The target was UDP-glucose 6-dehydrogenase from bacteria, and the binder was a nanobody.

Target sequence, numbered sequentially: MQGKTVALWGLAFKPETDDMREAPALVLIDKLLKAGCKVRAYDPAAVQECKRRIGDTIYYACDMYDAVLDADVLMLVTEWKEFRLPSWAVIKKTMSRQIVLDGRNIYDKKEMEELGFVYHCIGK

Starting nanobody, numbered sequentially: QVQLQESGGGLVQAGGSLRLSCAASGSISSGDLVGWYRQAPGKQREFVAISFDGLTDYAGSVKGRFTISRDNAKNTVYLQMNSLEPEDTAVYYCNVHRGRVQYWGQGTQVTVSA

Predicted complex (target, then binder):
């Protein structure tokens, strides 16, 4: 992963909160940064809480599309409602590589592969 | 460097329409990701609409009522807002991404009265 850009959708522990206590995102970010990755993240509520904990060690995107600009992989971490039906056409054209890792099991593998993504569900 | 200036905001009654414009000081191309965002008092800024390479997307709360468009020859981005509701009251900002560099306007106030 050295030198790769990883986009994260979600930082909060769960949707509808800015709470990051026990948030998987913090463990993931630490591992990615130690592996030499650049991290771009978007969360509709938890940016300030995340900044309080880890500062500007990552890029805080202004929306989900800003997060994926030139990214090598997109990881879904928190299943906010706005992430369920994005414009995959825009995402496909703006990512460097079309790889999606779904930590919340909210996307359909067949549909994602038909759209031209390499898709793996790594949550339940 | 691109400077952005929003205009077209104002006071409108519920059910009414407004067209916002965002004039850019430099050229805008199909390779630029352009968007509209809004921020109501005491709330976080929220995504409204984006346009990239002929493709568009909208926040669920405005889909079917708002339309983003662009005139690259005039270096202008538009937001047509129809069927306005009091909940649409906010400062509206345009944004342009050129690669990873972002440009923001100063905002234009939209107020929708009941």

Both the structures and the effects on binding described here were computed with a predictive model; none was measured in the laboratory.

The first step was the substitution L to K at position 55, in CDR2. In the starting design, which served as the first current lead, L55 lay against A89, V90 and K93 on a helix of the target. Predicted affinity decreased, and the starting design remained the current lead. The model gave no reliable placement for K55, so its new contacts are unknown. A likely reason is that lysine put a positive charge near the target's own K93, in a spot where leucine had offered a nonpolar surface to A89 and V90.

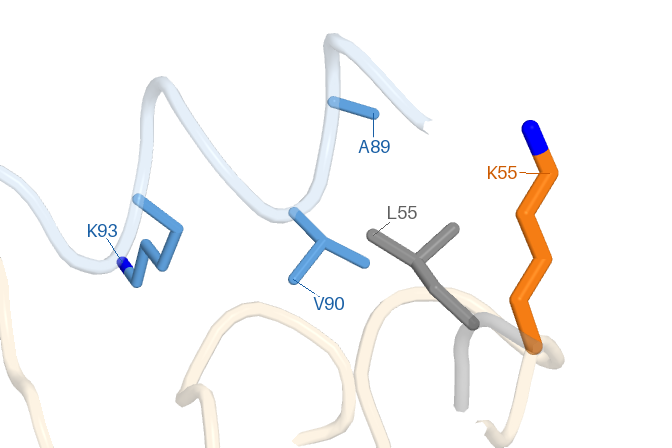
L55K, with the old side chain in gray, the new one in orange and target residues A89, V90 and K93 in blue. Only one of the repeated predictions is pictured each time, with dashes for its possible hydrogen bonds; the discussion ignores those that don't recur across predictions.

The second step was D to W at position 57, also in CDR2. D57 hydrogen-bonded to the target's Y65 and touched both Y65 and S87. The substitution was predicted to weaken binding, and D57 was kept. No trustworthy pose emerged for the variant. Tryptophan is far larger than aspartate and carries no charge, so it was probably a poor replacement for a compact, acidic side chain beside Y65 and S87.

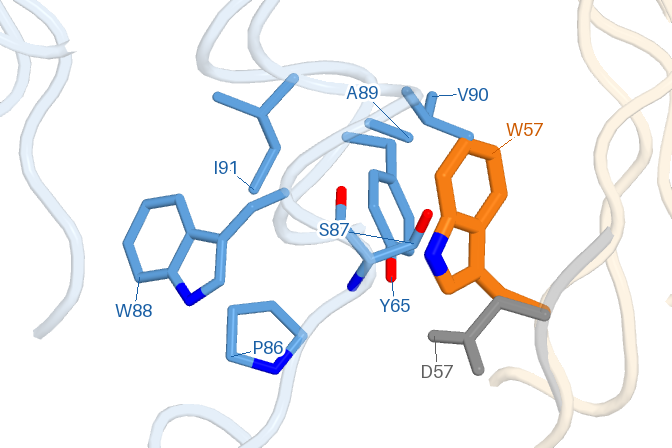
D57W, with the variant laid onto the earlier design's pose, near target residues Y65, S87, A89 and V90.

The third step tested V at the same position, replacing D57 and its contacts with Y65 and S87. This change, too, was predicted to destabilize the complex, and the current lead stood. The interface of V57 could not be modelled with confidence. Valine is closer to aspartate in size, but its side chain cannot form hydrogen bonds, so the bond to Y65 was presumably lost.

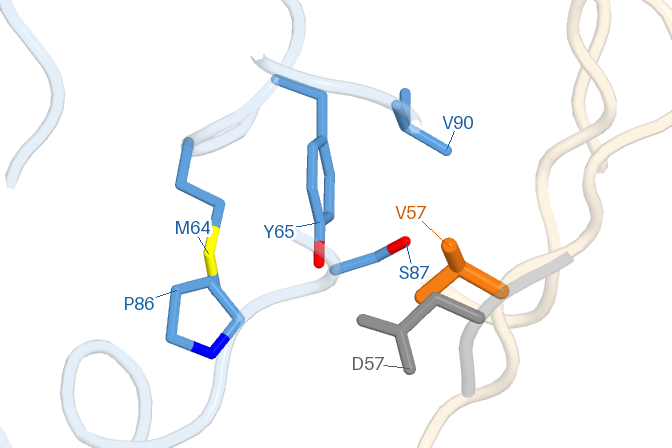
D57V, shown with target residues M64, Y65, P86, S87 and V90.

The fourth step was I to S at position 50, at the start of CDR2. I50 rested against the target's Y65 and V90, a largely nonpolar contact. Predicted affinity fell, and isoleucine was retained. The model did not settle on a dependable arrangement for S50. Serine is smaller and polar, so it probably left Y65 and V90 with less nonpolar surface to rest against.

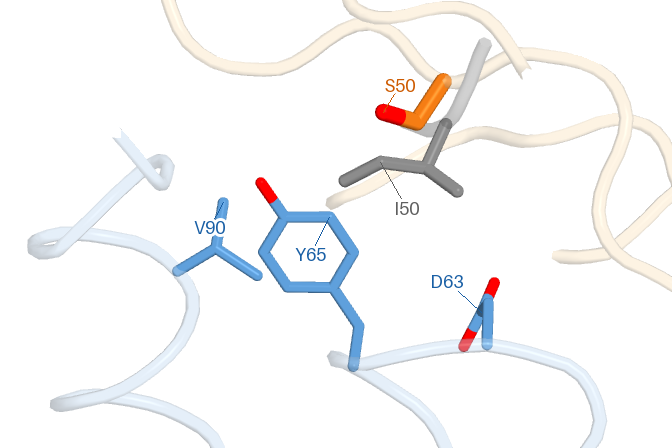
I50S, shown with target residues D63, Y65 and V90.

The fifth step moved to CDR3, with Q to E at position 102. Q102 hydrogen-bonded to two target residues, Y59 in a loop and D66 in a helix. The substitution was predicted to weaken binding, leaving the current lead unchanged. The predicted pose was too uncertain to show what E102 would touch. The two side chains are similar in size, which points to charge as the likely problem: glutamate is negative, and so is D66.

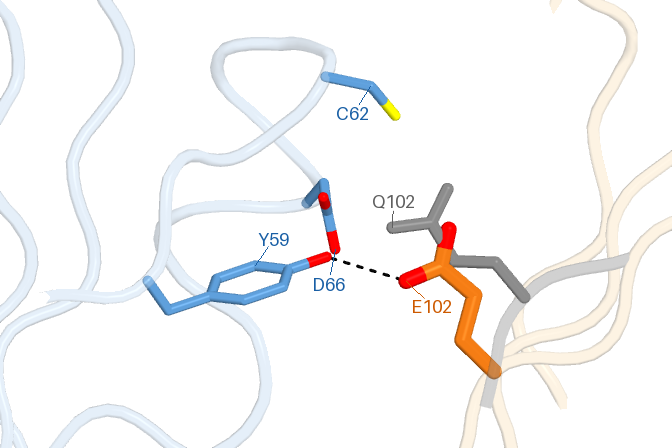
Q102E, shown with target residues Y59, C62 and D66.

The sixth step was F to E at position 52, in CDR2. F52 lay against K93 and T94 on the target helix. The variant was predicted to destabilize the complex, and phenylalanine stayed in place. Its contacts could not be assigned with confidence. Glutamate might have been expected to pair with the positive K93, but any such gain apparently did not make up for the lost aromatic surface.

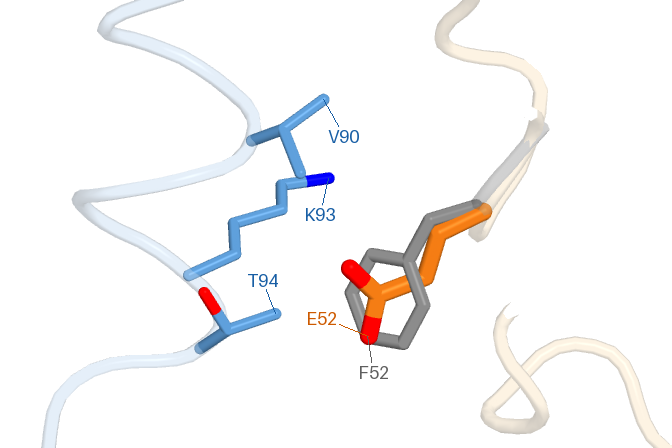
F52E, with the variant laid onto the earlier design's pose, near target residues V90, K93 and T94.

The seventh step returned to position 102, this time with Q to D, again replacing the side chain that hydrogen-bonded to Y59 and D66. Predicted affinity decreased, so Q102 was carried forward. No firm pose was available for the variant. Aspartate is shorter than glutamine and also negative, so repulsion from D66 is a plausible explanation, as it was for glutamate.

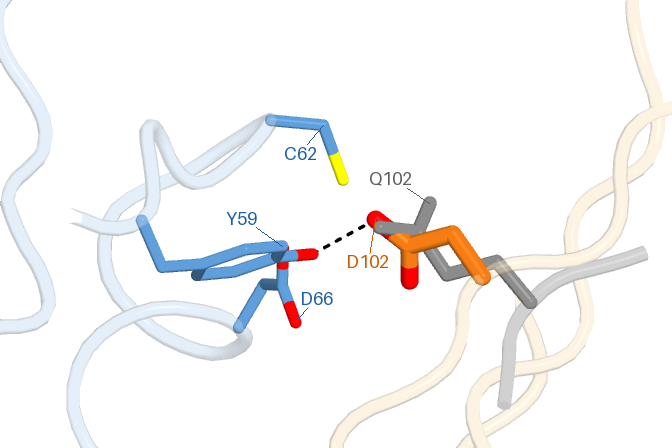
Q102D, shown with target residues Y59, C62 and D66.

The eighth step was H to F at position 97, in CDR3. H97 hydrogen-bonded to the target's D66 and also touched D66 and L69. The substitution was predicted to weaken binding, and the histidine was kept. The model was unsure where F97 would sit. Phenylalanine is aromatic too and could suit L69, but it cannot hydrogen-bond to D66 through its side chain, which probably cost more than it gained.

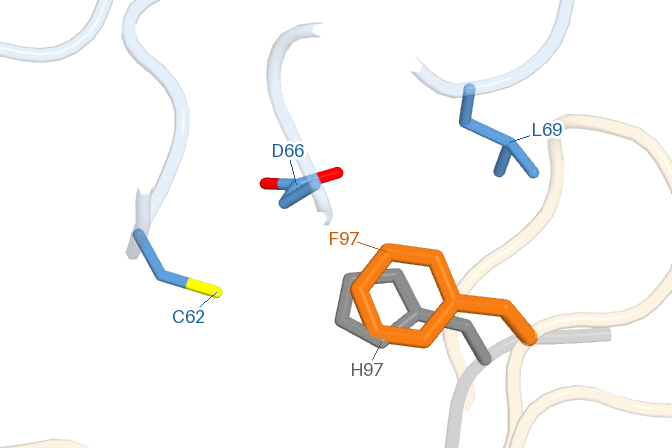
H97F, shown with target residues C62, D66 and L69.

The ninth step was R to K at position 100, in CDR3. R100 hydrogen-bonded to T5 and to the backbone of D70, while its positive charge sat close to two positive target residues, K38 and R40. Predicted affinity decreased, and the current lead did not change. The contacts of K100 were not resolved with confidence. Lysine kept the positive charge near K38 and R40 but has less hydrogen-bonding capacity than arginine, so it probably retained the drawback and lost part of the benefit.

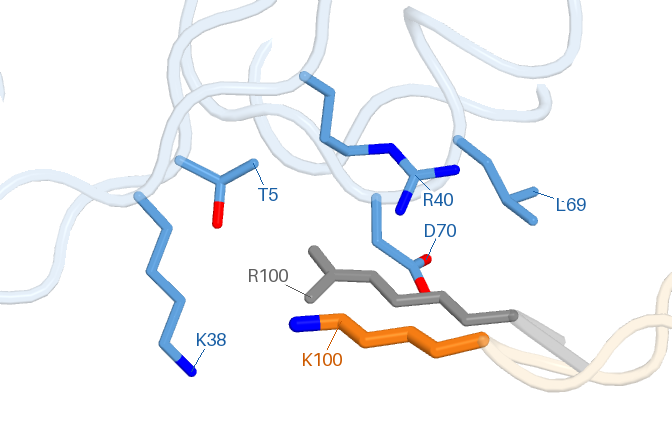
R100K, shown with target residues T5, K38, R40, L69 and D70.

The tenth step was D to V at position 53, in CDR2. D53 formed a salt bridge with the target's K93. The change was predicted to destabilize the complex, and D53 was retained. The variant had no well-defined predicted interface. The likely reason is simple: valine has no charge and cannot form a salt bridge with K93.

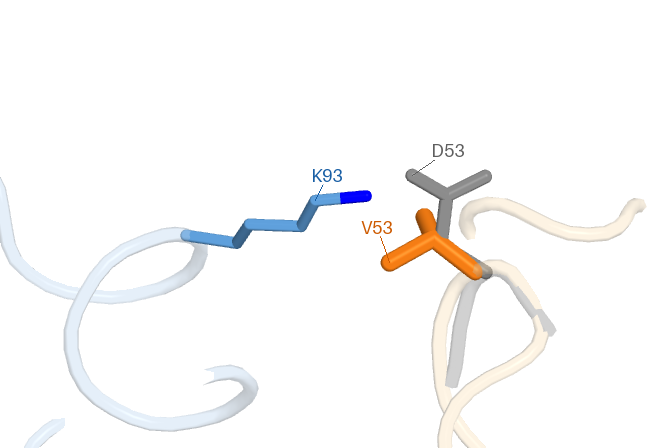
D53V, with the variant laid onto the earlier design's pose, near target residue K93.

The eleventh step was R to H at position 100, where arginine bonded to T5 and to the backbone of D70 close to the positive K38 and R40. This substitution was predicted to weaken binding, and R100 remained. Once more the pose was too doubtful to read contacts from. Histidine is smaller than arginine and usually carries less positive charge; easing the charge clash was apparently not enough to offset the loss of arginine's reach and hydrogen bonds.

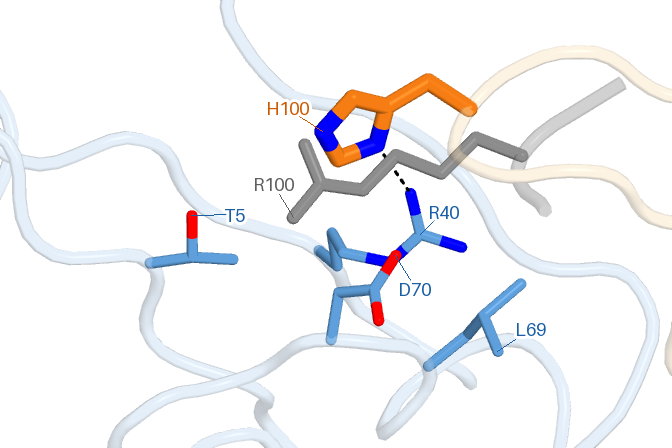
R100H, shown with target residues T5, R40, L69 and D70.

The twelfth step was D to T at position 57, replacing the aspartate that hydrogen-bonded to Y65 and touched S87. Predicted affinity decreased, and aspartate was kept. The model could not place T57 reliably. Threonine can still hydrogen-bond but has no charge, which suggests that polarity alone was not a sufficient substitute for aspartate here.

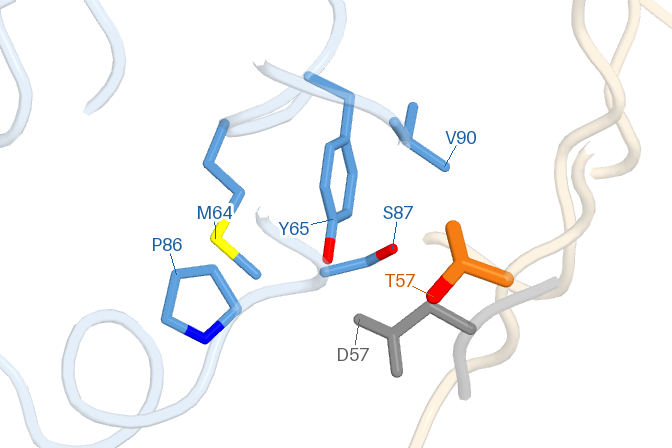
D57T, shown with target residues M64, Y65, P86, S87 and V90.

The thirteenth step was R to W at position 100. As before, the arginine being replaced bonded to T5 and to the backbone of D70, with K38 and R40 nearby. Predicted affinity increased by a large margin, and the R100W design became the current lead. W100 lay against T5, K38, R40 and Y59. Elsewhere, the backbones of D53 and G99 gained hydrogen bonds to K93 and R40 respectively, and Q102 gained contact with Y59, while H97 lost its contact with L69. The likely reason is that tryptophan removed a positive charge from a positive patch and supplied a broad aromatic surface in its place.

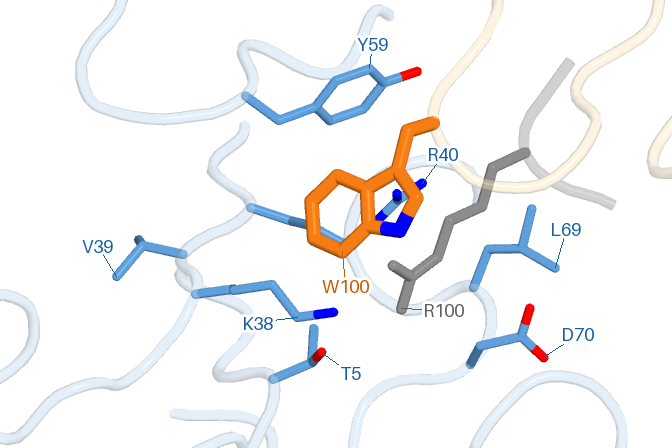
R100W, shown with target residues T5, K38, R40, Y59 and D70.

The fourteenth step, built on this new lead, was Q to L at position 102. Q102 now hydrogen-bonded to Y59, to D66 and to the backbone of Y60, and also touched Y59 and C62. The substitution was predicted to weaken binding, so the R100W design stayed the current lead. L102 kept only the contact with C62. Leucine is similar in size to glutamine but nonpolar, so the loss of all three hydrogen bonds is the probable cause.

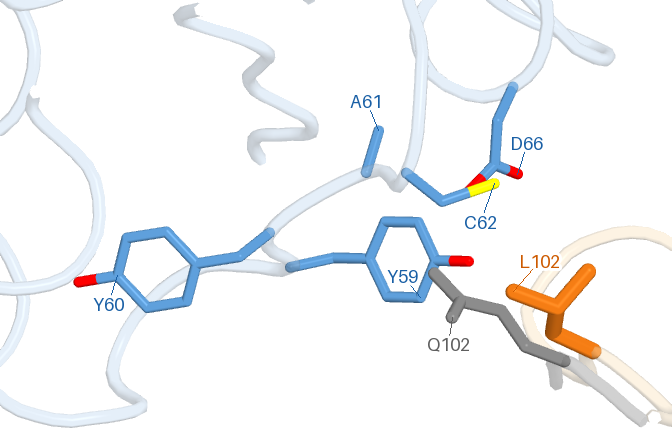
Q102L, shown with target residues Y59, Y60, C62 and D66.

The fifteenth step was G to P at position 99, beside W100 in CDR3. The backbone of G99 hydrogen-bonded to R40, and glycine had no side chain to offer the target. The substitution was predicted to strengthen binding, and the design carrying both G99P and R100W became the current lead. P99 gave up the bond to R40 and lay against L69. Other contacts shifted as well: F52 gained V90 and H97 gained a hydrogen bond to D63, whereas L55 lost its contact with K93, and D53 lost its backbone bond to K93 but kept the salt bridge. Nonpolar contact between proline and L69 may explain part of the gain.

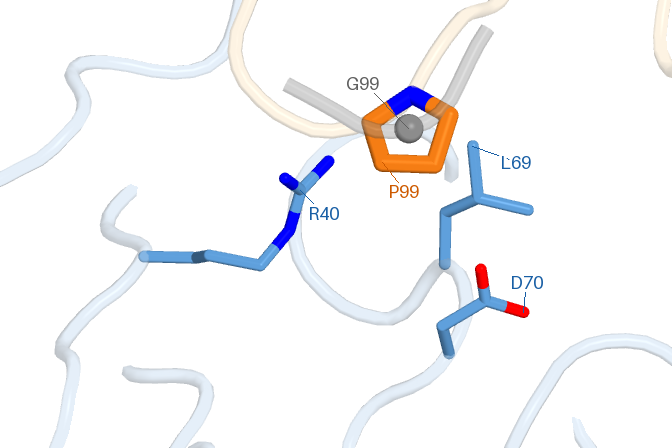
G99P, shown with target residues R40, L69 and D70.

The sixteenth step was P to W at position 99, replacing the proline that touched L69. Predicted affinity decreased by a large margin, and P99 was kept. The backbone of W99 regained the hydrogen bond to R40, and its side chain lay against D70 instead of L69. D53 and L55 recovered their contacts with K93, but F52 lost V90 and H97 lost its bond to D63. Exchanging a nonpolar neighbor for a charged one may have hurt, though the contacts alone do not account for so large a drop.

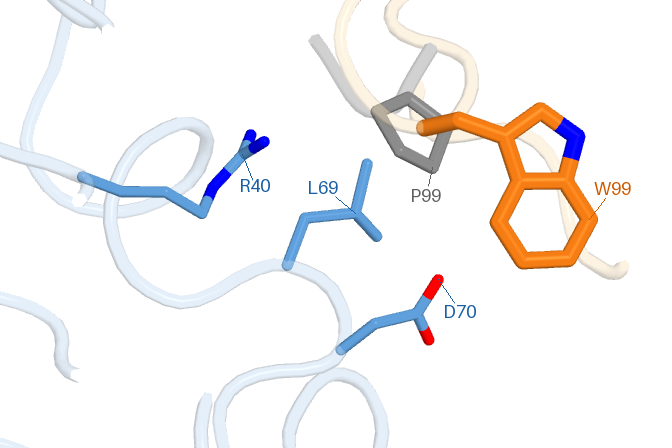
P99W, shown with target residues R40, L69 and D70.

The best design overall was therefore the starting nanobody with G99P and R100W, predicted to bind far more strongly than the original.

Final nanobody sequence: QVQLQESGGGLVQAGGSLRLSCAASGSISSGDLVGWYRQAPGKQREFVAISFDGLTDYAGSVKGRFTISRDNAKNTVYLQMNSLEPEDTAVYYCNVHRPWVQYWGQGTQVTVSA

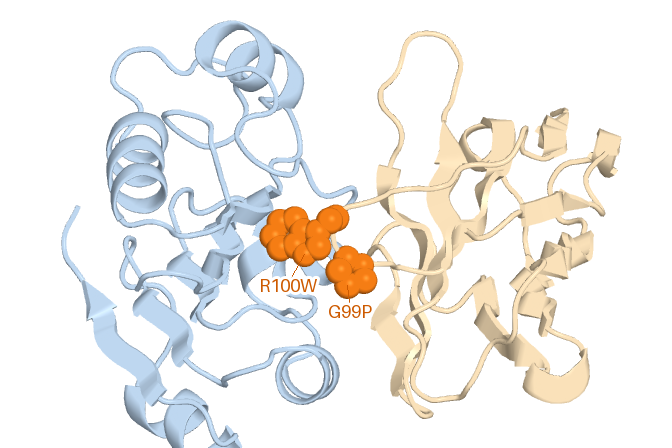
The whole final complex, with the target in pale blue, the binder in pale orange and the side chains that differ from the start, P99 and W100, as orange spheres.

For this target, the predictions favor a CDR2 that matches a helix with both nonpolar and positive features. Positions 50 and 55 call for nonpolar side chains against Y65, A89 and V90; serine at 50 and lysine at 55 were both disfavored. Position 52 favors an aromatic residue over an acid, even with K93 nearby. Position 53 favors an acid that can pair with K93, and position 57 favors aspartate beside Y65 and S87, since tryptophan, valine and threonine all scored as weaker there.

In CDR3, position 97 favors histidine, which can hydrogen-bond to the acidic residues D63 or D66. Position 102 favors a neutral, polar glutamine facing Y59 and D66: acids were disfavored, and so was nonpolar leucine. At position 100, beside T5, K38, R40 and Y59, the predictions strongly favor a large, uncharged aromatic residue, with arginine, lysine and histidine all ranking lower. Position 99 favors compact proline near L69 over glycine, and far more over bulky tryptophan, although these were compared only with W100 present.

Y37, F47 and W104 also touch the target, around C62, D63 and Y65, but no substitutions were tried there, so their importance remains open. The main things to avoid are added positive charge near K38, R40 or K93, added negative charge near D66, and the loss of nonpolar surface against Y65 and V90.